Lessons from a small binder designed against DksA

The target is the RNA polymerase-binding transcription factor DksA from Pseudomonadota.

Target sequence: MSEPITLPEGYQPSEEETYMNDYQLEFFRRRLLAWKNELQQEENHASELLQENDWRQADDVDRASLESDTTLELRTTERYHKLIKKIDEALERIQDGSFGYCDETGEEIGLKRLLARPIATLSIEAKERQERLEKQHRKS

Starting binder sequence: SREIKIKNTLDQLEIYIKAYRSLEEKDEADGDDVSEEIREDRQEEREDRALEMPFYRRLLEEYLAQ

The predicted pose of the binder on its target:
């Protein structure tokens, strides 16, 4: 494995350094790992709430609330699981050196987009291009 | 330090709010002129961000309590 990376206190990725250098990669790695750990705790809690006893407690609410709460709980558990998989995929990209580069074009995704969505695999430009092409296909 | 951690966490929360607003602006501009695939993709992003916000909120509370 690579050497441990010590980040300066308060380090934030900037445009003035080399894109996806060791500091930037370690910053995103730490952020993804911390986020994953939190989500795993929440997923375990949500999974326990889906046990039959928790469903019975939800039944003490009015009918509209019951249907909404039950659907939300099932969707929430699926969302935690799905998101954790995306985080794992991003961590794999950091390890194999492809993090920060668009899956479709190889262009830089960009720090601004990754700070807002570190699991992104497409640049904004590539994503908008896909949407334009879909709109053209719908016309035909 | 505690002050730096608080500042960085607040900065990340601000990034979240701006990203959410940008998504809402895009939906408003496009209206019904998008495919189901685009609509689902934007919804998935909203759901992912909804799971990110509580994490940063708890982190901020933890630092403030130190």
């Amino acid at each position: 494995m690579s050497e441990p990376i010590t980040l300066p206190e308060g380090y934030q990725p900037s445009e003035e350094e080399t894109y996806m250098n060791d500091y930037q990669l370690e910053f995103f790695r730490r952020r993804l790992l911390a986020w994953k750990n939190e989500l795993q705790q929440e997923e375990n809690h949500a999974s326990e709430l889906l046990q039959e006893n928790d469903w019975r407690q939800a039944d003490d609410v009015d009918r509209a609330s019951l249907e909404s709460d039950t659907t939300l709980e099932l969707r929430t558990t699926e969302r935690y699981h799905k998101l954790i998989k995306k985080i794992d995929e991003a961590l794999e990209r950091i390890q194999d050196g492809s993090f920060g580069y668009c899956d479709e074009t190889g262009e830089e995704i960009g720090l601004k987009r990754l700070l807002a969505r570190p699991i992104a695999t497409l640049s904004i430009e590539a994503k908008e291009r896909q949407e334009r092409l879909e709109k053209q296909h719908r016309k035909s | 330090s505690r002050e730096i951690k608080i500042k960085n966490t607040l900065d990340q929360l601000e990034i979240y709010i701006k990203a959410y607003r940008s998504l809402e602006e895009k939906d408003e501009a496009d209206g019904d002129d998008v495919s189901e695939e685009i609509r689902e993709d934007r919804q998935e992003e909203r759901e992912d961000r909804a799971l990110e916000m509580p994490f940063y909120r708890r982190l901020l509370e933890e630092y403030l309590a130190q």

Every structure and outcome here is a computed prediction, and none has been confirmed by experiment.

Would changing the binder's glutamate 44 to tyrosine, glutamate 45 to tyrosine and aspartate 48 to tryptophan loosen its hold? Yes, it is predicted to, and the starting design remains the incumbent. These acids on the binder's second helix formed salt bridges with the target's Lys86, Lys127 and Arg117. The variant has no reliable pose, plausibly because bulky, neutral rings cannot replace that charge pairing.

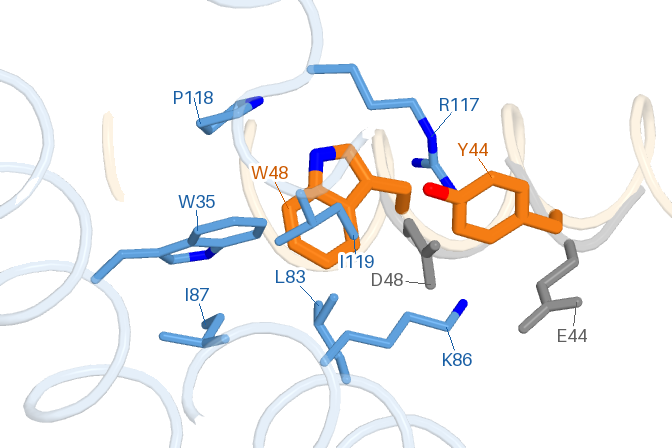
Aspartate 48 to tryptophan and glutamate 44 to tyrosine, laid onto the earlier pose near the target's Leu83, Lys86 and Arg117, with old side chains gray, new ones orange and target residues blue. Only one of the repeated predictions is pictured each time, with dashes for its possible hydrogen bonds; the discussion ignores those that don't recur across predictions.

How is the favourability of binding affected by isoleucine 4 to asparagine with asparagine 8 to histidine? It is predicted to stay about the same, so the incumbent stands. Both lie in the first helix. Position 4 only grazes the target either way, while His8 lies against the target's Gln12 and hydrogen-bonds to it, just as asparagine did.

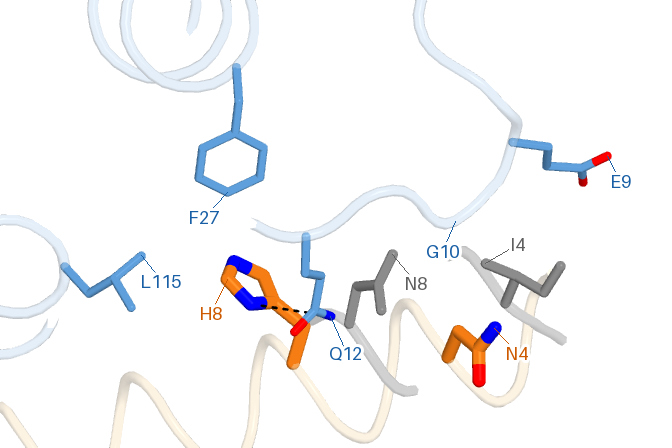
Asparagine 8 to histidine and isoleucine 4 to asparagine, with the target's Glu9, Gly10 and Gln12.

Where would you place arginine 42 to glutamate, arginine 49 to methionine and phenylalanine 55 to tyrosine: enhancing, reducing or neutral? Strongly enhancing for predicted affinity, and this variant becomes the incumbent. In the second helix, Met49 rests against the target's Ala116, whose backbone the arginine had hydrogen-bonded. Tyr55 keeps the target's Ala34 and Glu38 but leaves Trp35, and the binder's Glu45 gains a salt bridge to Arg113. Shedding positive charge near the target's arginines may help. Yet position 42 trades a salt bridge with the target's Glu131 for a like-charge encounter, so the contacts explain the gain poorly, and no single change can take credit.

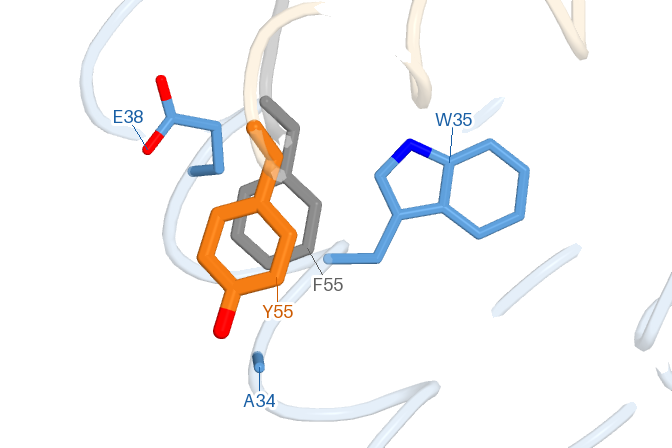
Phenylalanine 55 to tyrosine, with the target's Ala34, Trp35 and Glu38.

Is it fair to say that isoleucine 4 to lysine, lysine 26 to glutamate and glutamate 44 to arginine together outperform the incumbent? No, predicted binding is far worse, with no dependable pose. Ile4 hardly touched the target, but Lys26, in the first helix, paired with the target's Glu131, and Glu44 with its Lys82 and Lys86. Reversing those charges probably turns attraction into repulsion.

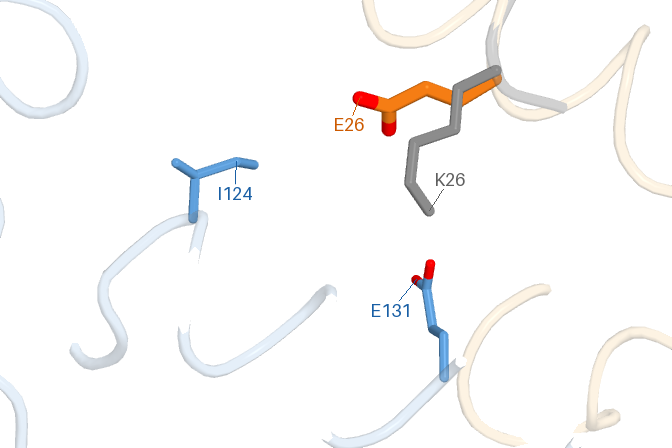
Lysine 26 to glutamate, laid onto the earlier pose near the target's Ile124 and Glu131.

Do aspartate 33 to glutamate, glutamate 42 to serine and leucine 51 to glutamate amount to an improvement? No, the prediction is a large regression, and the binder's placement becomes uncertain. Asp33, in the loop between the helices, made a backbone hydrogen bond with the target's Arg138, and Glu42 sat near its Glu131. Leu51, in the second helix, nestled against the target's Tyr80 and Leu83. Putting a charge on that greasy patch is the likeliest culprit, though it is not tested alone.

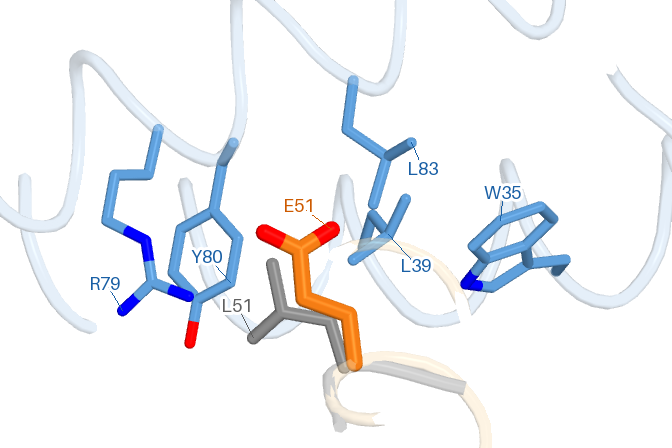
Leucine 51 to glutamate, laid onto the earlier pose near the target's Arg79, Tyr80 and Leu83.

What is your call on tyrosine 16 to asparagine with tyrosine 55 to leucine: keep or cut? Keep; predicted binding improves, and this is the new incumbent. Tyr16, in the first helix, hydrogen-bonded to the target's Arg31 and leaned on Ala116, whereas Asn16 merely brushes them. Leu55 holds the target's Ala34 and Glu38 and recovers Trp35. The pose shifts, and the binder's Gln12 settles against Arg31. Smaller side chains may let the helices seat better, but the two contributions cannot be separated.

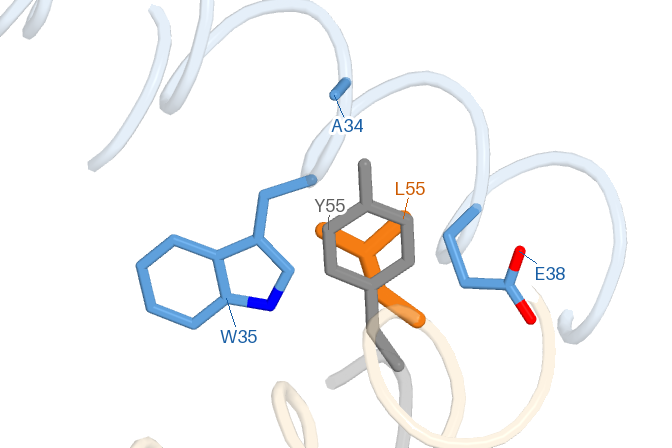
Tyrosine 55 to leucine, with the target's Ala34, Trp35 and Glu38.

Would aspartate 48 to glutamate compromise the hold? Yes, severely, in the prediction. Asp48 lay against the target's Leu83 while bridging Lys86 and Arg117, and with glutamate no trustworthy pose emerges. The charge is unchanged and the side chain is only one methylene longer, which suggests that this site demands a particular reach.

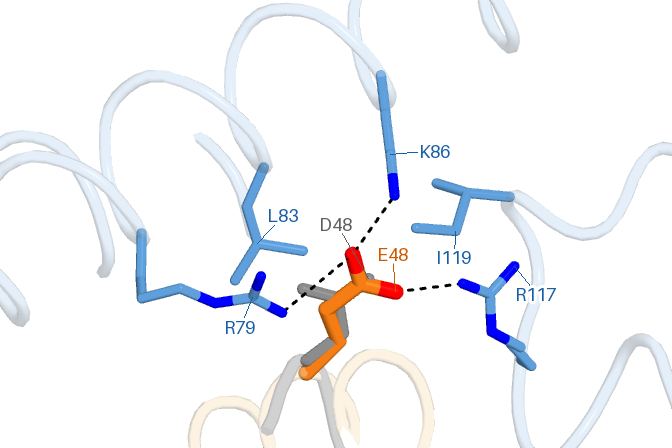
Aspartate 48 to glutamate, with the target's Leu83, Lys86 and Arg117.

What does glutamate 44 to leucine do to the favourability of binding? The computed favourability drops sharply. Glu44 formed salt bridges with the target's Lys82 and Lys86. Leu44 instead meets the target's Arg79, through side-chain packing and a backbone hydrogen bond. Since this change comes alone, it is good evidence that those lysines want an acidic partner.

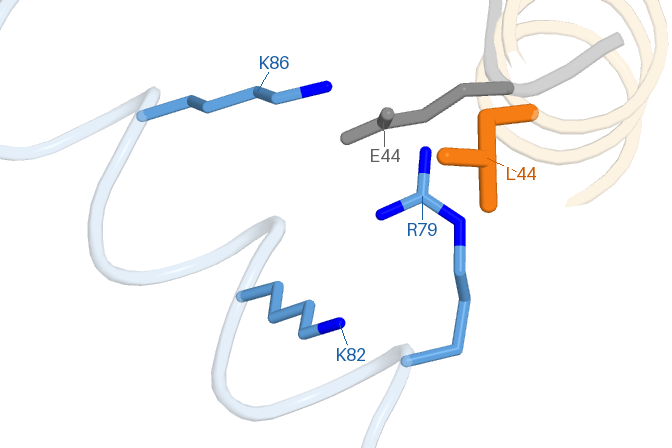
Glutamate 44 to leucine, with the target's Arg79, Lys82 and Lys86.

How would you classify aspartate 41 to phenylalanine, proline 54 to alanine and arginine 58 to leucine, all in the second helix? As strongly reducing predicted affinity. Asp41 touched the target's Ile124 and paired with Lys127, Arg58 paired with its Glu38, and Pro54 made only glancing contact. The variant finds no settled pose, perhaps because hydrophobic replacements leave those target charges without their partners.

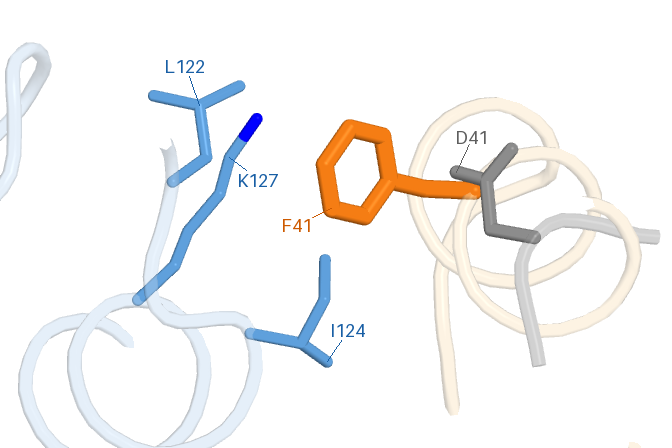
Aspartate 41 to phenylalanine, with the target's Leu122, Ile124 and Lys127.

Can we say that asparagine 8 to tyrosine beats the incumbent? No, it is predicted to bind far worse, and the pose becomes unreliable. Asn8 rested on the target's Gln12. Histidine was tolerated here in an earlier design, so the larger tyrosine may simply not fit, although so modest a contact hardly explains so large a loss.

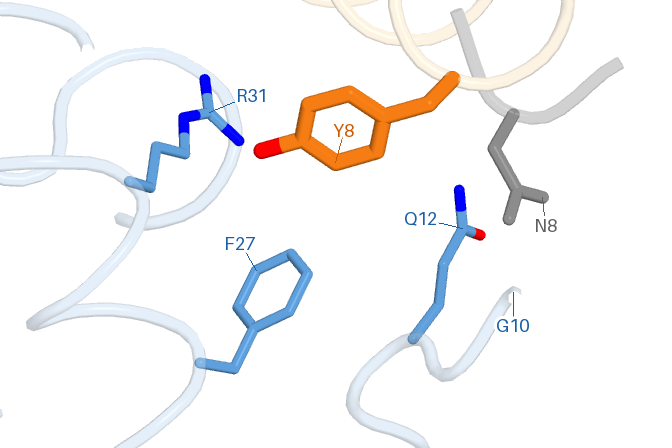
Asparagine 8 to tyrosine, with the target's Gly10, Gln12, Phe27 and Arg31.

Is the variant with valine 34 to isoleucine, glutamate 37 to glutamine and aspartate 48 to arginine a step forward? No, it is a long step back in predicted binding, without a credible pose. Val34, in the loop, scarcely met the target, while Glu37, in the second helix, paired with its Lys127. Glutamine gives up that charge, and Arg48 would face the target's positive Lys86 and Arg117. Either could contribute.

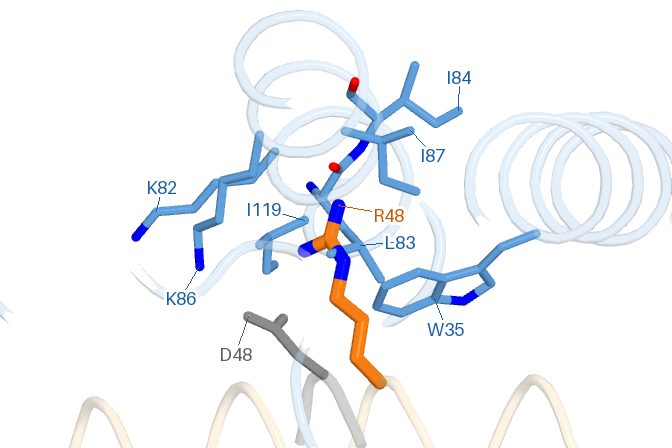
Aspartate 48 to arginine, laid onto the earlier pose near the target's Lys82, Leu83 and Lys86.

Would you keep or cut aspartate 30 to glutamate, aspartate 41 to asparagine and glutamate 47 to alanine? Cut; modelled binding is much worse and the pose is in doubt. Asp30, in the first helix, sat near the target's like-charged Glu128, and Glu47, in the second, only skimmed its Arg79. Asn41 keeps aspartate's shape but cannot form the salt bridge with the target's Lys127, which makes it a reasonable suspect.

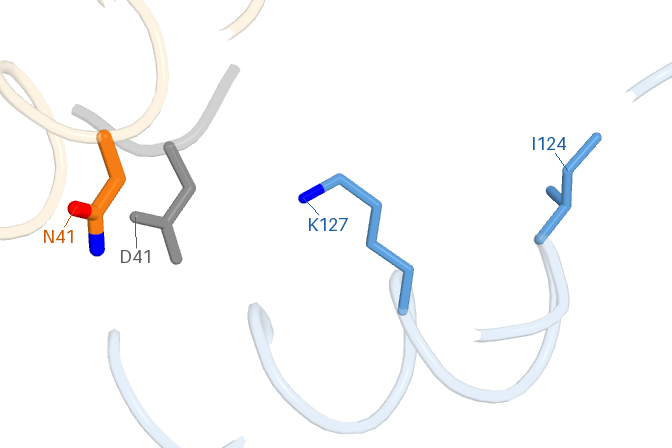
Aspartate 41 to asparagine, with the target's Ile124 and Lys127.

Are asparagine 16 to leucine and glutamate 45 to phenylalanine likely to weaken the grip? Yes, the predicted grip is much weaker. Position 16 stays at the fringe of the interface. Glu45 bridged the target's Arg113 and Arg117, whereas Phe45 only lies against Ala116 and Arg117, and the binder's Asp41 also loses its bridge to Lys127. Nonpolar contact seems a poor substitute for charge on this basic surface.

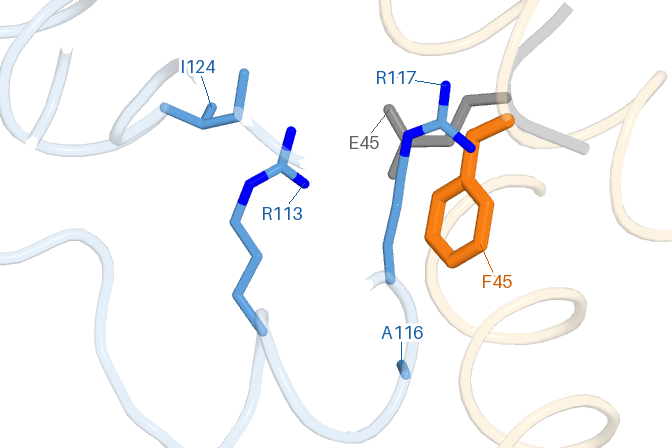
Glutamate 45 to phenylalanine, with the target's Arg113, Ala116 and Arg117.

Does binding become more or less favourable with aspartate 41 to asparagine and leucine 55 to isoleucine? Much less, by the prediction. Asn41 lets go of the target's Ile124 and Lys127 and finds no lasting contact. Ile55, which branches closer to the backbone than leucine, leaves the target's Ala34 and Trp35 and touches Glu38 and Leu39. Both losses may matter, and their shares are unknown.

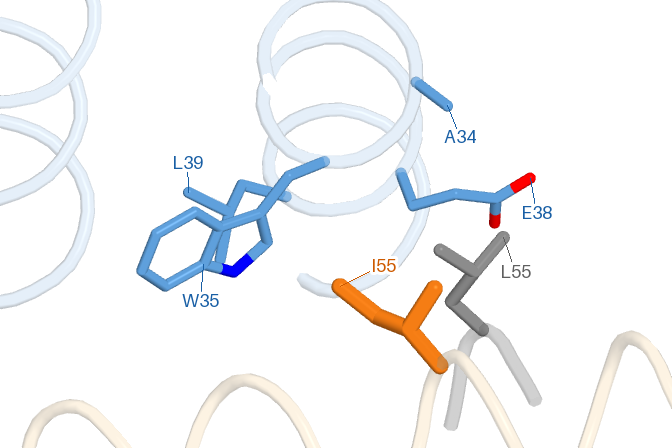
Leucine 55 to isoleucine, with the target's Ala34, Trp35, Glu38 and Leu39.

Is methionine 49 to isoleucine enhancing, reducing or neutral? Enhancing for predicted affinity, so it becomes the incumbent. Met49 pressed against the target's Arg117, while Ile49 only brushes Ala116. The pose shifts: the binder's Asn8 hydrogen-bonds to the backbone of the target's Gly10, the backbone of Asp33 bonds to the target's Arg138, and Lys26 switches from the target's Glu128 to Glu131. The gain belongs to this one change but seems indirect, with a shorter side chain perhaps letting the rest of the binder settle.

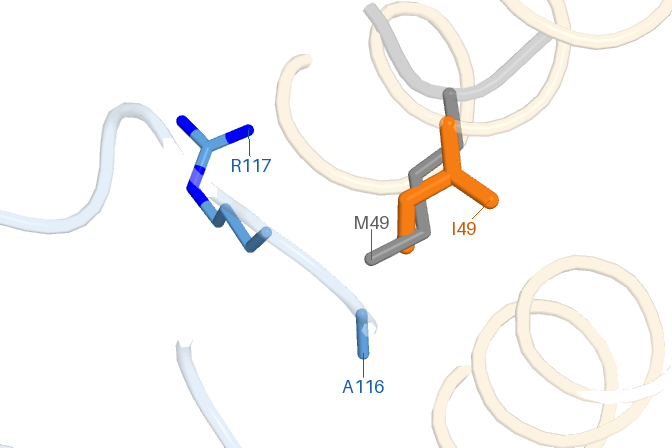
Methionine 49 to isoleucine, with the target's Ala116 and Arg117.

Would you agree that alanine 19 to tryptophan, serine 35 to alanine and aspartate 48 to leucine outdo the incumbent? They do not; predicted binding falls far short, and no firm pose is found. Ala19, in the first helix, lay just within reach of the target's Ala116, where tryptophan might crowd. Ser35, in the loop, hydrogen-bonded to the target's Glu134, which alanine's side chain cannot do. Leu48 could suit the target's Leu83 but offers no charge to Lys86 or Arg117.

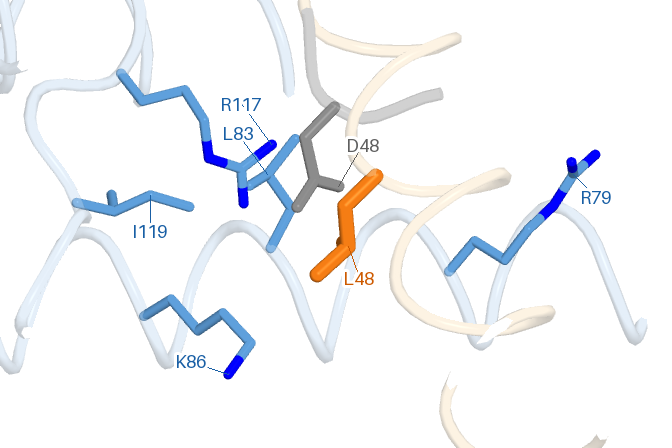
Aspartate 48 to leucine, with the target's Leu83, Lys86 and Arg117.

Do aspartate 33 to asparagine and valine 34 to glycine improve matters? No, computed binding worsens greatly and the pose is uncertain. Asp33 met the target's Arg138 through its backbone, and Val34 lightly touched Lys135 and Arg138. These contacts say little about the loss, but glycine may loosen the loop, and asparagine removes a negative charge near basic residues.

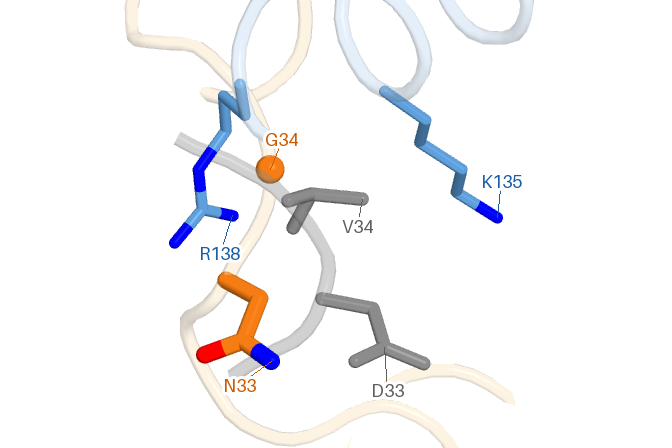
Aspartate 33 to asparagine and valine 34 to glycine, laid onto the earlier pose near the target's Lys135 and Arg138.

Which design comes out best overall? It is the one carrying tyrosine 16 to asparagine, arginine 42 to glutamate, arginine 49 to isoleucine and phenylalanine 55 to leucine. It is predicted to bind far better than the start, with a confidently modelled interface.

Its sequence: SREIKIKNTLDQLEINIKAYRSLEEKDEADGDDVSEEIREDEQEEREDIALEMPLYRRLLEEYLAQ

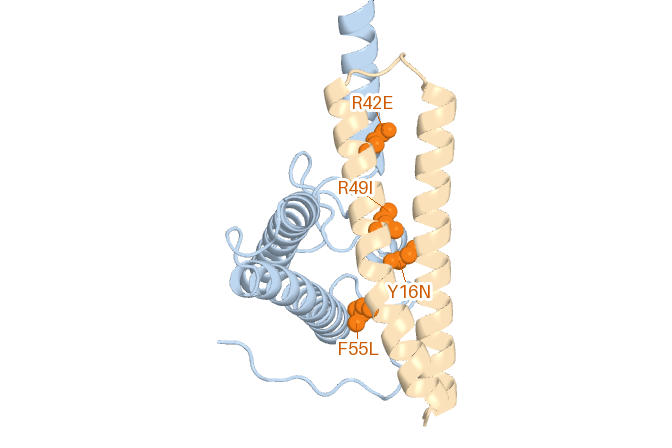
The final complex, with the target pale blue, the binder pale orange and side chains that differ from the start as orange spheres.

So what does DksA want from a binder? The predictions favour a row of acids along the second helix: Asp41 facing the target's Lys127, Glu44 facing Lys82 and Lys86, Glu45 facing Arg113 and Lys127, and Asp48 between Lys86 and Arg117. The evidence is firmest at 44 and 48, where single changes were costly, and at 48 even glutamate was disfavoured.

Beside those acids, the predictions favour leucine at 51 against the target's Tyr80 and Leu83, leucine at 55 against Ala34 and Trp35, and isoleucine over methionine at 49. In the first helix, Asn8, Gln12 and Ile15 meet the target's Gln12, Arg31 and Leu115. The binder's Lys26 and Arg58 supply positive partners for the target's Glu131 and Glu38.

The predictions argue against neutralising or reversing the paired charges and against tyrosine at 8. More tentatively, since these changes came in groups, they discourage a charge at 51, isoleucine at 55 and disturbance of the loop at 33 to 35.